A minibinder for ribosomal RNA large subunit methyltransferase H

The target was ribosomal RNA large subunit methyltransferase H from Pseudobdellovibrionaceae, or possibly one domain of it.

Target sequence: MKAVLFDFKTAKEEWFDHAVATYTKKLNPYIPFEVISLKSSKSDRDDALSKKKQESEDLLKKITNDDYVILFDEKGKDLDSIQFSKQIEAAQMSGKKRLVFIIGGAFGVSDEVKNRAQLKVSLSKMVMNHLVAETVALEQIYRGFTIIKRIPYHNI

Starting binder: GRARLERLARRIAAAAKQLMRDYPDSGDTAEDFIIHVMITPAPSEVARMTNAELSLLFELSKAEVAQ

Predicted complex (target, then binder):
Amino acid sequence: MKAVLFDFKTAKEEWFDHAVATYTKKLNPYIPFEVISLKSSKSDRDDALSKKKQESEDLLKKITNDDYVILFDEKGKDLDSIQFSKQIEAAQMSGKKRLVFIIGGAFGVSDEVKNRAQLKVSLSKMVMNHLVAETVALEQIYRGFTIIKRIPYHNI
Amino acid sequence: GRARLERLARRIAAAAKQLMRDYPDSGDTAEDFIIHVMITPAPSEVARMTNAELSLLFELSKAEVAQ
Repeated sequence: MKAVLFDFKTAKEEWFDHAVATYTKKLNPYIPFEVISLKSSKSDRDDALSKKKQESEDLLKKITNDDYVILFDEKGKDLDSIQFSKQIEAAQMSGKKRLVFIIGGAFGVSDEVKNRAQLKVSLSKMVMNHLVAETVALEQIYRGFTIIKRIPYHNI
Repeated sequence: GRARLERLARRIAAAAKQLMRDYPDSGDTAEDFIIHVMITPAPSEVARMTNAELSLLFELSKAEVAQ
């Protein structure tokens, strides 16, 4: 099984690019992992709903029946790290070929994306800077795999 | 303001230095521990910062660790 995180094209910040590289490096010994950035909606004239629809359609084109989909969503389940690791294990036992994590763009995701997800998980109930939210997601994914592999990281 | 970021950077650097001492064999750099501290114990402190503020905070935290 391999894993991917889909995000939408974000601002270029050196600390964030470093964080993505680090978590990708740390995850690859446990599962082949990459972050795939999709393009944000290009039109300045589009309203938020049109941008959300286009981004969600583009995302759904990247997802197949062989994917187990976990969506980071503010209204998702509030899981601790142990509970999240058990959900990752369930995904690995599903017979799916790819574990797909999704973090939506600034406009969120469509109901179709939400309905496609086998699991919706909340990172926080508060509003977060998008780069912080994605870094938290990467940390939680990495921590989940360290718990599964019984590596003494979770206690940091 | 900048003074607030400087105070937070000193706290982040102190915590990152402690992690470096506690986990010397982790393979993590100072930058890795700084990022971890920024987003793990209290992400609420950074959650609403602008991209510019976060970049400055990271640079200030690196400078504090180097001292």

Nothing was tested at the bench, so all structures and effects on binding are a model's predictions.

1. The L54F mutant, edited in the binder's fourth helix, scored far below the starting design, which remained the current lead. Leu54 had rested against the target's Trp15, Asn129 and Val132. Phenylalanine kept Trp15 and Val132 but lost Asn129, suggesting that a broad, rigid ring fitted this spot less well than a branched aliphatic chain.

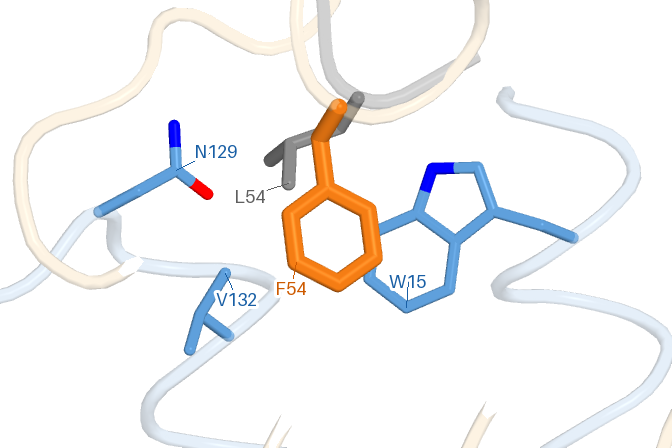
L54F beside the target's Trp15, Asn129 and Val132, with the old side chain gray, the new one orange and target residues blue. These views use one predicted model apiece and draw its polar contacts as dashes; the text goes by what most predictions agree on, which may be fewer bonds.

2. F58T, a turn further along that helix, also scored far below the current lead. Phe58 had lain against the target's Trp15, and with threonine the binder could not be placed reliably. A short, partly polar side chain probably could not cover the indole ring.

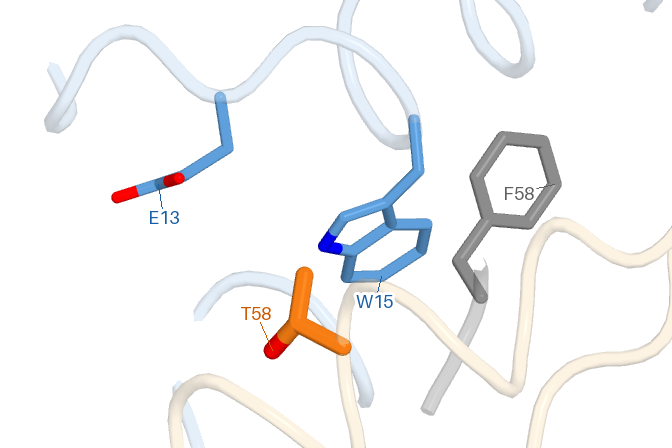
F58T overlaid on the earlier design's pose, with the target's Glu13 and Trp15.

3. With E31D, in the second helix, the mutant scored far below the current lead. Glu31 had packed against the target's His18, whereas the mutant's binding position was uncertain. The charge was unchanged, so shorter reach or aspartate's weaker preference for helices may have been responsible.

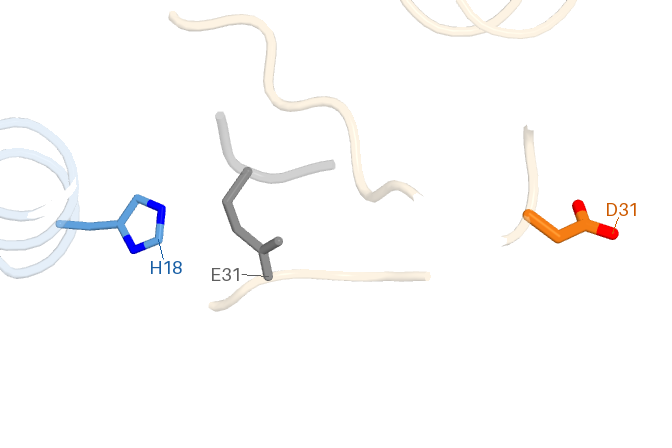
E31D superimposed on the earlier pose, next to the target's His18.

4. A47E, in the third helix, gave a mutant that scored far below the current lead. Ala47 had touched the target's Met128 and made a backbone-to-backbone hydrogen bond with Asn129. The mutant yielded no dependable complex, perhaps because so close an approach of the main chains left little room for a long, charged group.

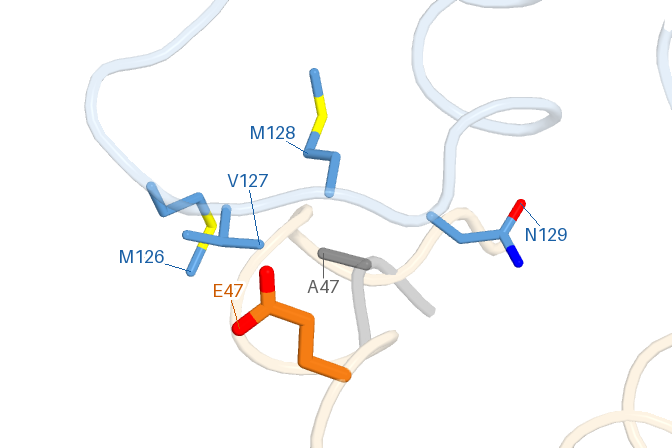
A47E placed on the earlier pose, alongside target residues Met126 to Asn129.

5. The I35E mutant, altered in the second helix, scored far below the current lead. Ile35 had nestled against Trp15, His18 and Ala19 on a target helix. With glutamate, no convincing arrangement emerged, plausibly reflecting the cost of burying a carboxylate on this largely nonpolar patch.

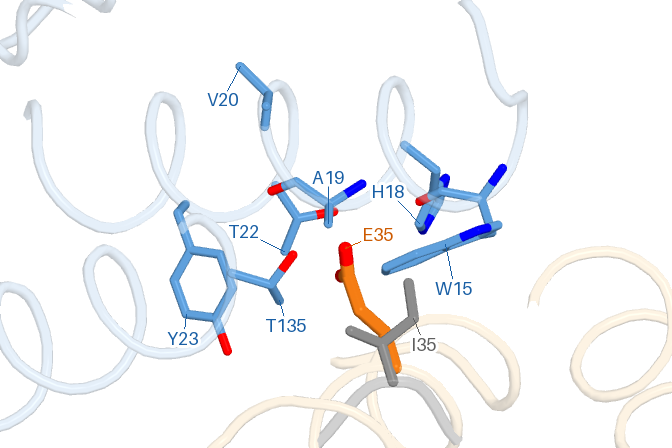
I35E mapped onto the earlier pose, among target residues including Trp15, His18 and Ala19.

6. H36F, at the neighboring position, scored above the current lead and replaced it. His36 had leaned on the target's terminal Ile156, while phenylalanine packed against Glu139 and His154. Engaging those residues may have seated the helix better, although this comparison did not show that a hydrophobic ring was required.

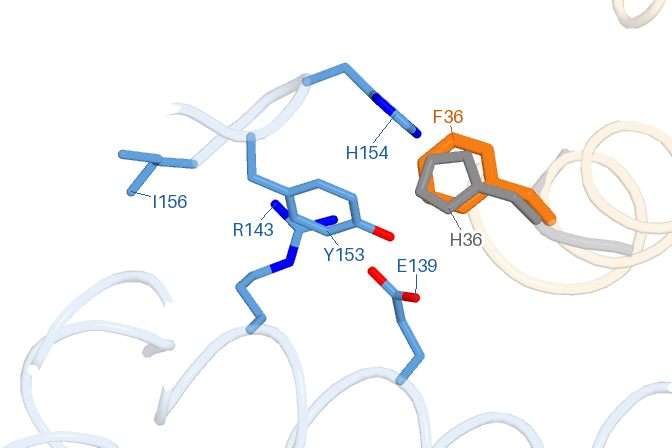
H36F with the target's Glu139, His154 and Ile156.

7. Together, F36Y and F58M scored level with the current lead and were not retained. The binder's Tyr36 kept the target's Glu139 but exchanged His154 for Ile156, and its Ile35 lost touch with His18. Met58 still packed on Trp15, hinting that a long nonpolar chain could stand in for a ring, though the two edits might have offset each other.

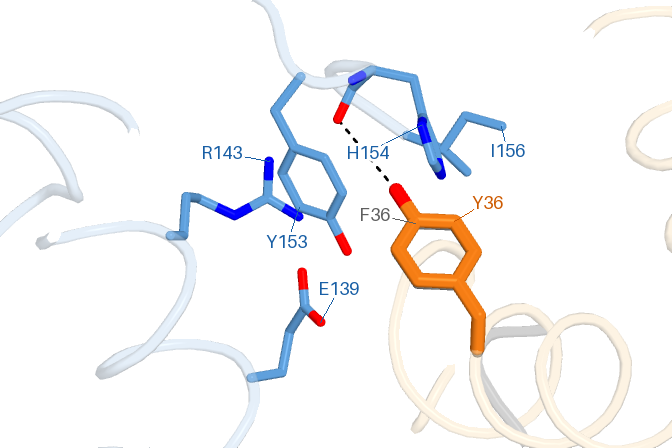
F36Y near the target's Glu139, His154 and Ile156.

8. S44E, in the third helix, scored about the same as the current lead, which stayed in place. Serine and glutamate both packed against the target's Met126. The added charge found no partner and presumably remained exposed to water.

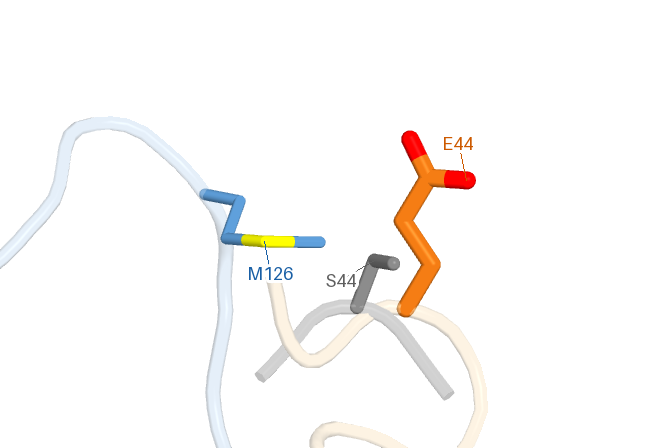
S44E beside the target's Met126.

9. The I35T mutant scored below the current lead. Threonine only grazed the target's Trp15, His18 and Ala19, where isoleucine had packed, although the binder's Phe33 gained a contact with His154. Threonine shares isoleucine's branching, so the loss pointed to a need for more nonpolar volume.

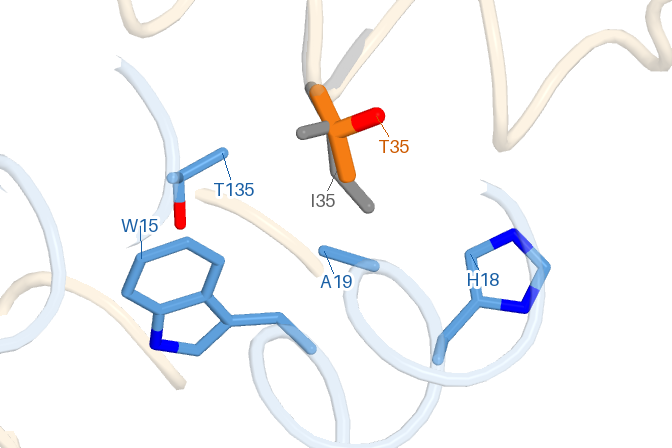
I35T facing the target's Trp15, His18, Ala19 and Thr135.

10. F58W scored above the current lead and was carried forward with H36F. Like phenylalanine, tryptophan lay against the target's Trp15, and its larger ring probably offered more packing surface. Elsewhere, the binder's Tyr23 gained a contact with Ile156, but its Ile35 left Trp15, its Asn51 stopped packing on Glu13, and its Ser55 lost a hydrogen bond to that glutamate. Those contacts were apparently dispensable here.

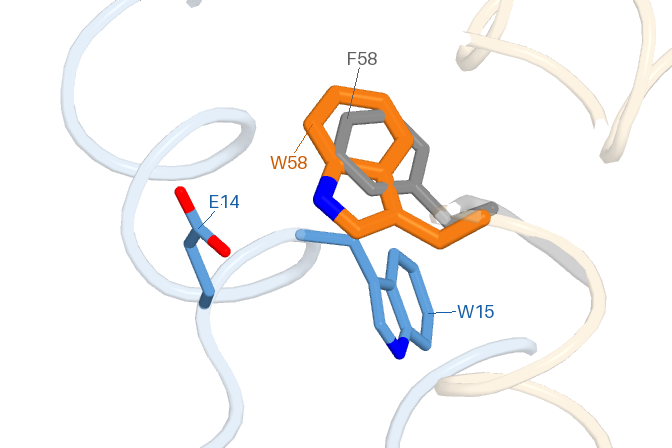
F58W next to the target's Glu14 and Trp15.

11. With I35M, the mutant scored below the current lead. Isoleucine had been touching the target's His18 and Ala19; methionine gave up His18 and stretched to Thr22, Tyr23 and Thr135. The binder also gained a hydrogen bond from Glu31 to His18, and packing of Trp58 on His18 and Asn51 on Glu13. The extra contacts did not explain the decline, but a compact, branched shape may have mattered more than reach.

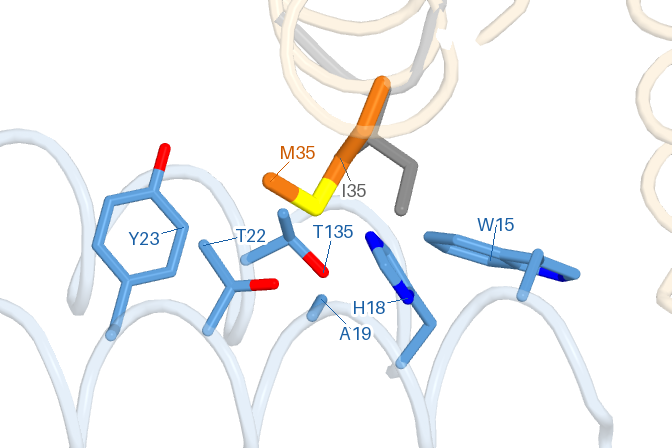
I35M among the target's His18, Ala19, Thr22, Tyr23 and Thr135.

12. The double mutant carrying P43L and S44E scored above the current lead, and both edits were adopted. Neither proline nor leucine, in the loop before the third helix, steadily touched the target, and Glu44 simply kept serine's contact with Met126. Further away, the binder's Ile35 regained Trp15, its Phe33 met His154, and its Tyr23 moved from Ile156 to His154. Since S44E alone had been neutral in an earlier lead, removing proline may have let the backbone settle differently, but P43L was never tried by itself.

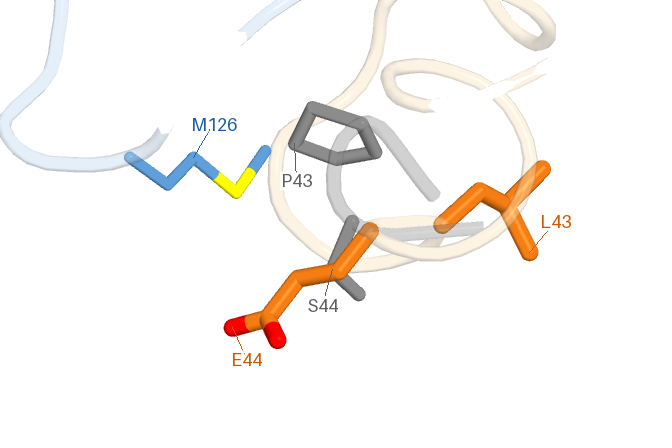
P43L and S44E, with the target's Met126.

13. N51M, near the start of the fourth helix, scored below the current lead. Asn51 had formed a hydrogen bond with the target's Asn129. Methionine, lacking the amide, instead packed against Glu13, Asn129 and Leu131, while the binder's Ile35 lost Trp15. The new packing seemed a poor exchange for a directed polar bond.

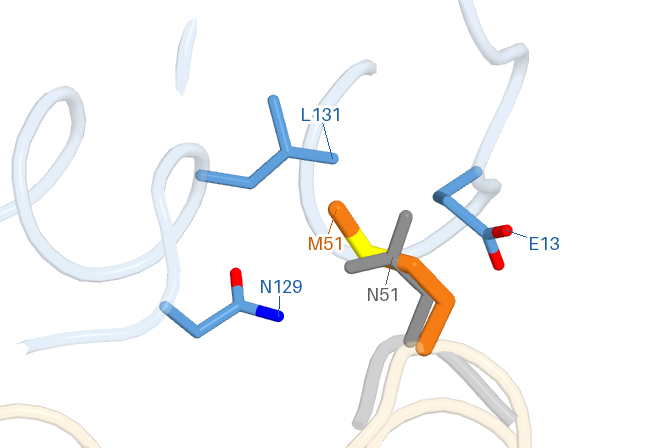
N51M with the target's Glu13, Asn129 and Leu131.

14. V37I, in the second helix, scored on a par with the current lead and was left out. Both side chains merely brushed the target's Ile156, so the extra carbon apparently found little to pack against.

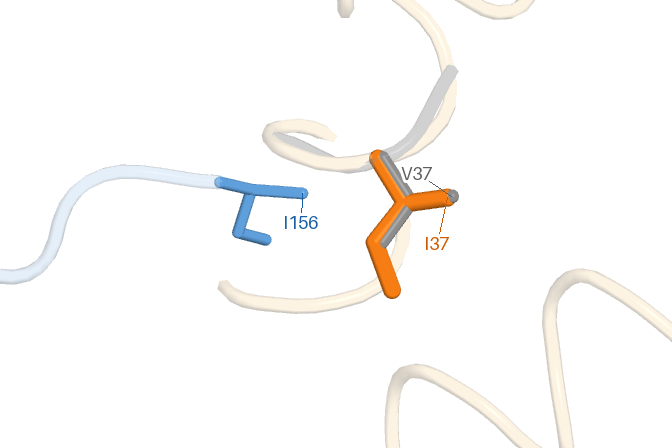
V37I near the target's Ile156.

15. The F36N mutant scored about even with the current lead, which kept its phenylalanine. That ring had by now been packing against the target's Glu139, His154 and Ile156. Asparagine packed only on His154 but formed hydrogen bonds to it and to the target's Tyr23, while the binder's Phe33 lost His154. Polar bonds seemed able to compensate for lost packing at this site.

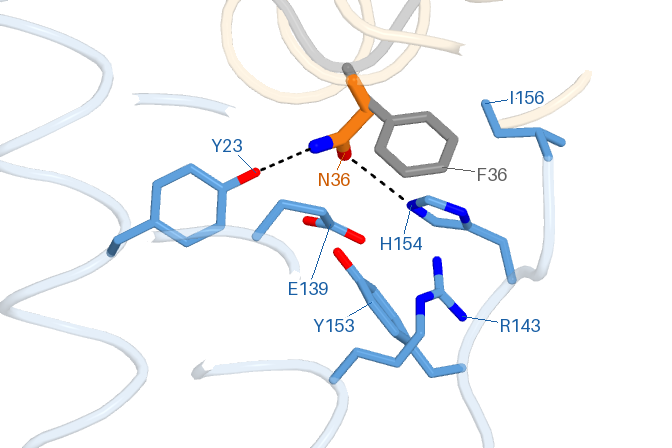
F36N among the target's Tyr23, Glu139, His154 and Ile156.

16. Combining N51E and L54M gave a mutant that scored far below the current lead. Glu51 lost the hydrogen bond to the target's Asn129, touched Leu131 and brought a negative charge close to Glu13. Met54 kept Trp15 and Val132 but lost Asn129, as phenylalanine had, and the binder's Ile35 slipped off Trp15. Charge repulsion and a looser hold on Asn129 were both plausible causes, and neither edit could be singled out.

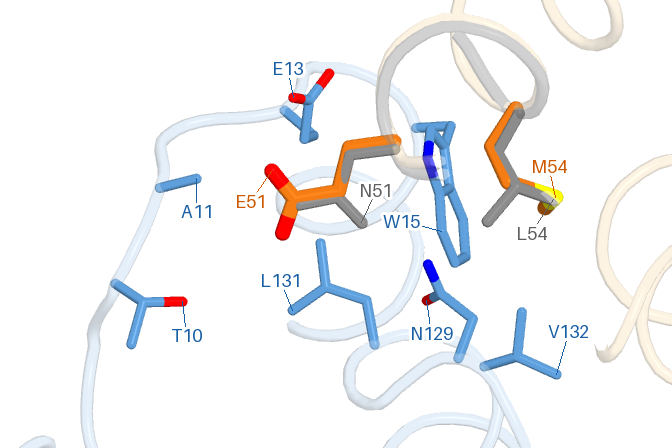
N51E and L54M with the target's Glu13, Trp15, Asn129, Leu131 and Val132.

17. K62R, late in the fourth helix, scored much like the current lead and was not kept. Lysine and arginine each made a salt bridge with the target's Glu14, so either positive group appeared to serve.

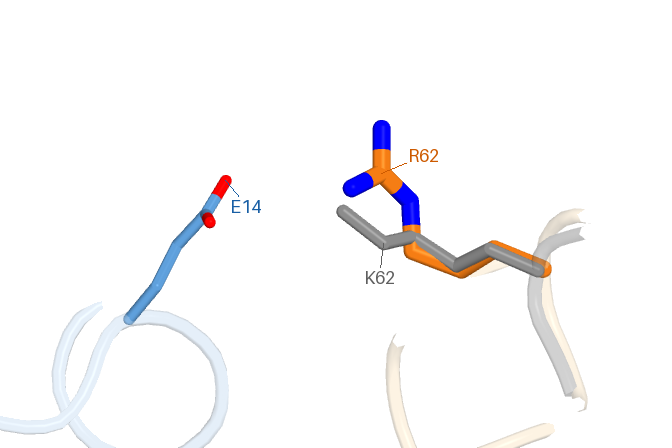
K62R opposite the target's Glu14.

18. F36E scored neither clearly above nor below the current lead, which was retained. Of phenylalanine's packing partners on the target, glutamate kept Ile156, formed a hydrogen bond to His154, and approached the like charge of Glu139. It also made a salt bridge with the target's Lys26. These polar gains may have balanced the repulsion and the lost ring.

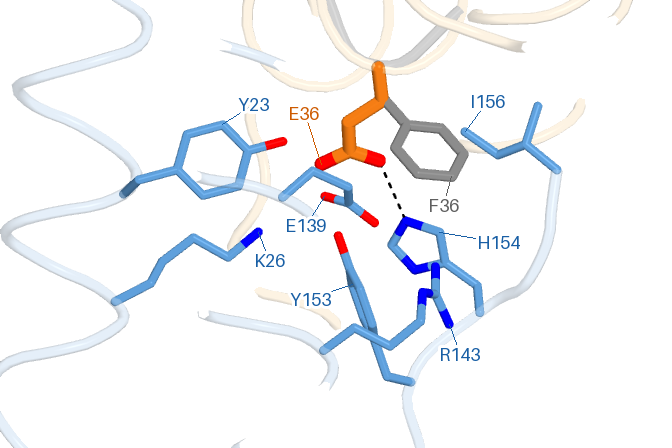
F36E among the target's Lys26, Glu139, His154 and Ile156.

The best design overall was mutant 12, which carried H36F, P43L, S44E and F58W. It scored far above the starting binder, and its interface was predicted with confidence.

Final binder: GRARLERLARRIAAAAKQLMRDYPDSGDTAEDFIIFVMITPALEEVARMTNAELSLLWELSKAEVAQ

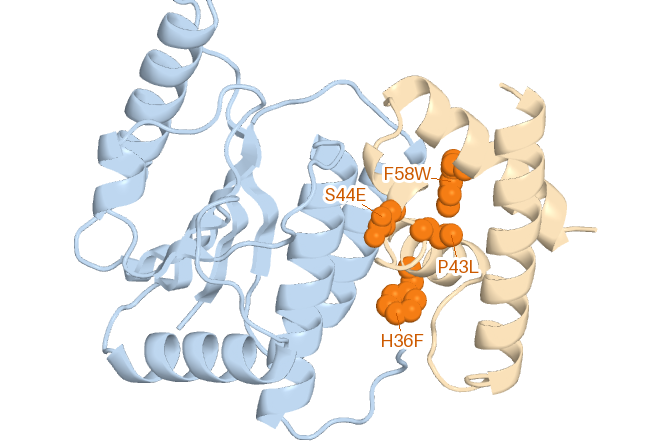
The final complex, with the target pale blue, the binder pale orange and side chains that differ from the start as orange spheres.

The predictions favored a closely fitted nonpolar group around the target's Trp15: isoleucine at binder position 35, leucine at 54 and a large side chain, best tryptophan, at 58. They disfavored glutamate, threonine or methionine at 35, phenylalanine at 54 and threonine at 58. At the target's Met128 and Asn129, they favored a small alanine at 47 and a hydrogen-bonding asparagine at 51, with glutamate at 47 and methionine at 51 to be avoided, as was the pairing of Glu51 with Met54. Against the target's His18, position 31 did far better as glutamate than as aspartate.

Other modelled contacts were never varied, including the binder's Asp28 with Lys26, Asp32 with His18 and Thr22, and Ile39 with Thr135, Val136 and Glu139. The edges were more forgiving: position 44 accepted serine or glutamate, 37 valine or isoleucine, and 62 either lysine or arginine opposite the target's Glu14. Leucine at 43 was favored only as tested, together with Glu44. At position 36, the predictions preferred phenylalanine to histidine but rated asparagine and glutamate about as highly as phenylalanine, suggesting that the surface around the target's His154 could be met by either packing or polar bonds.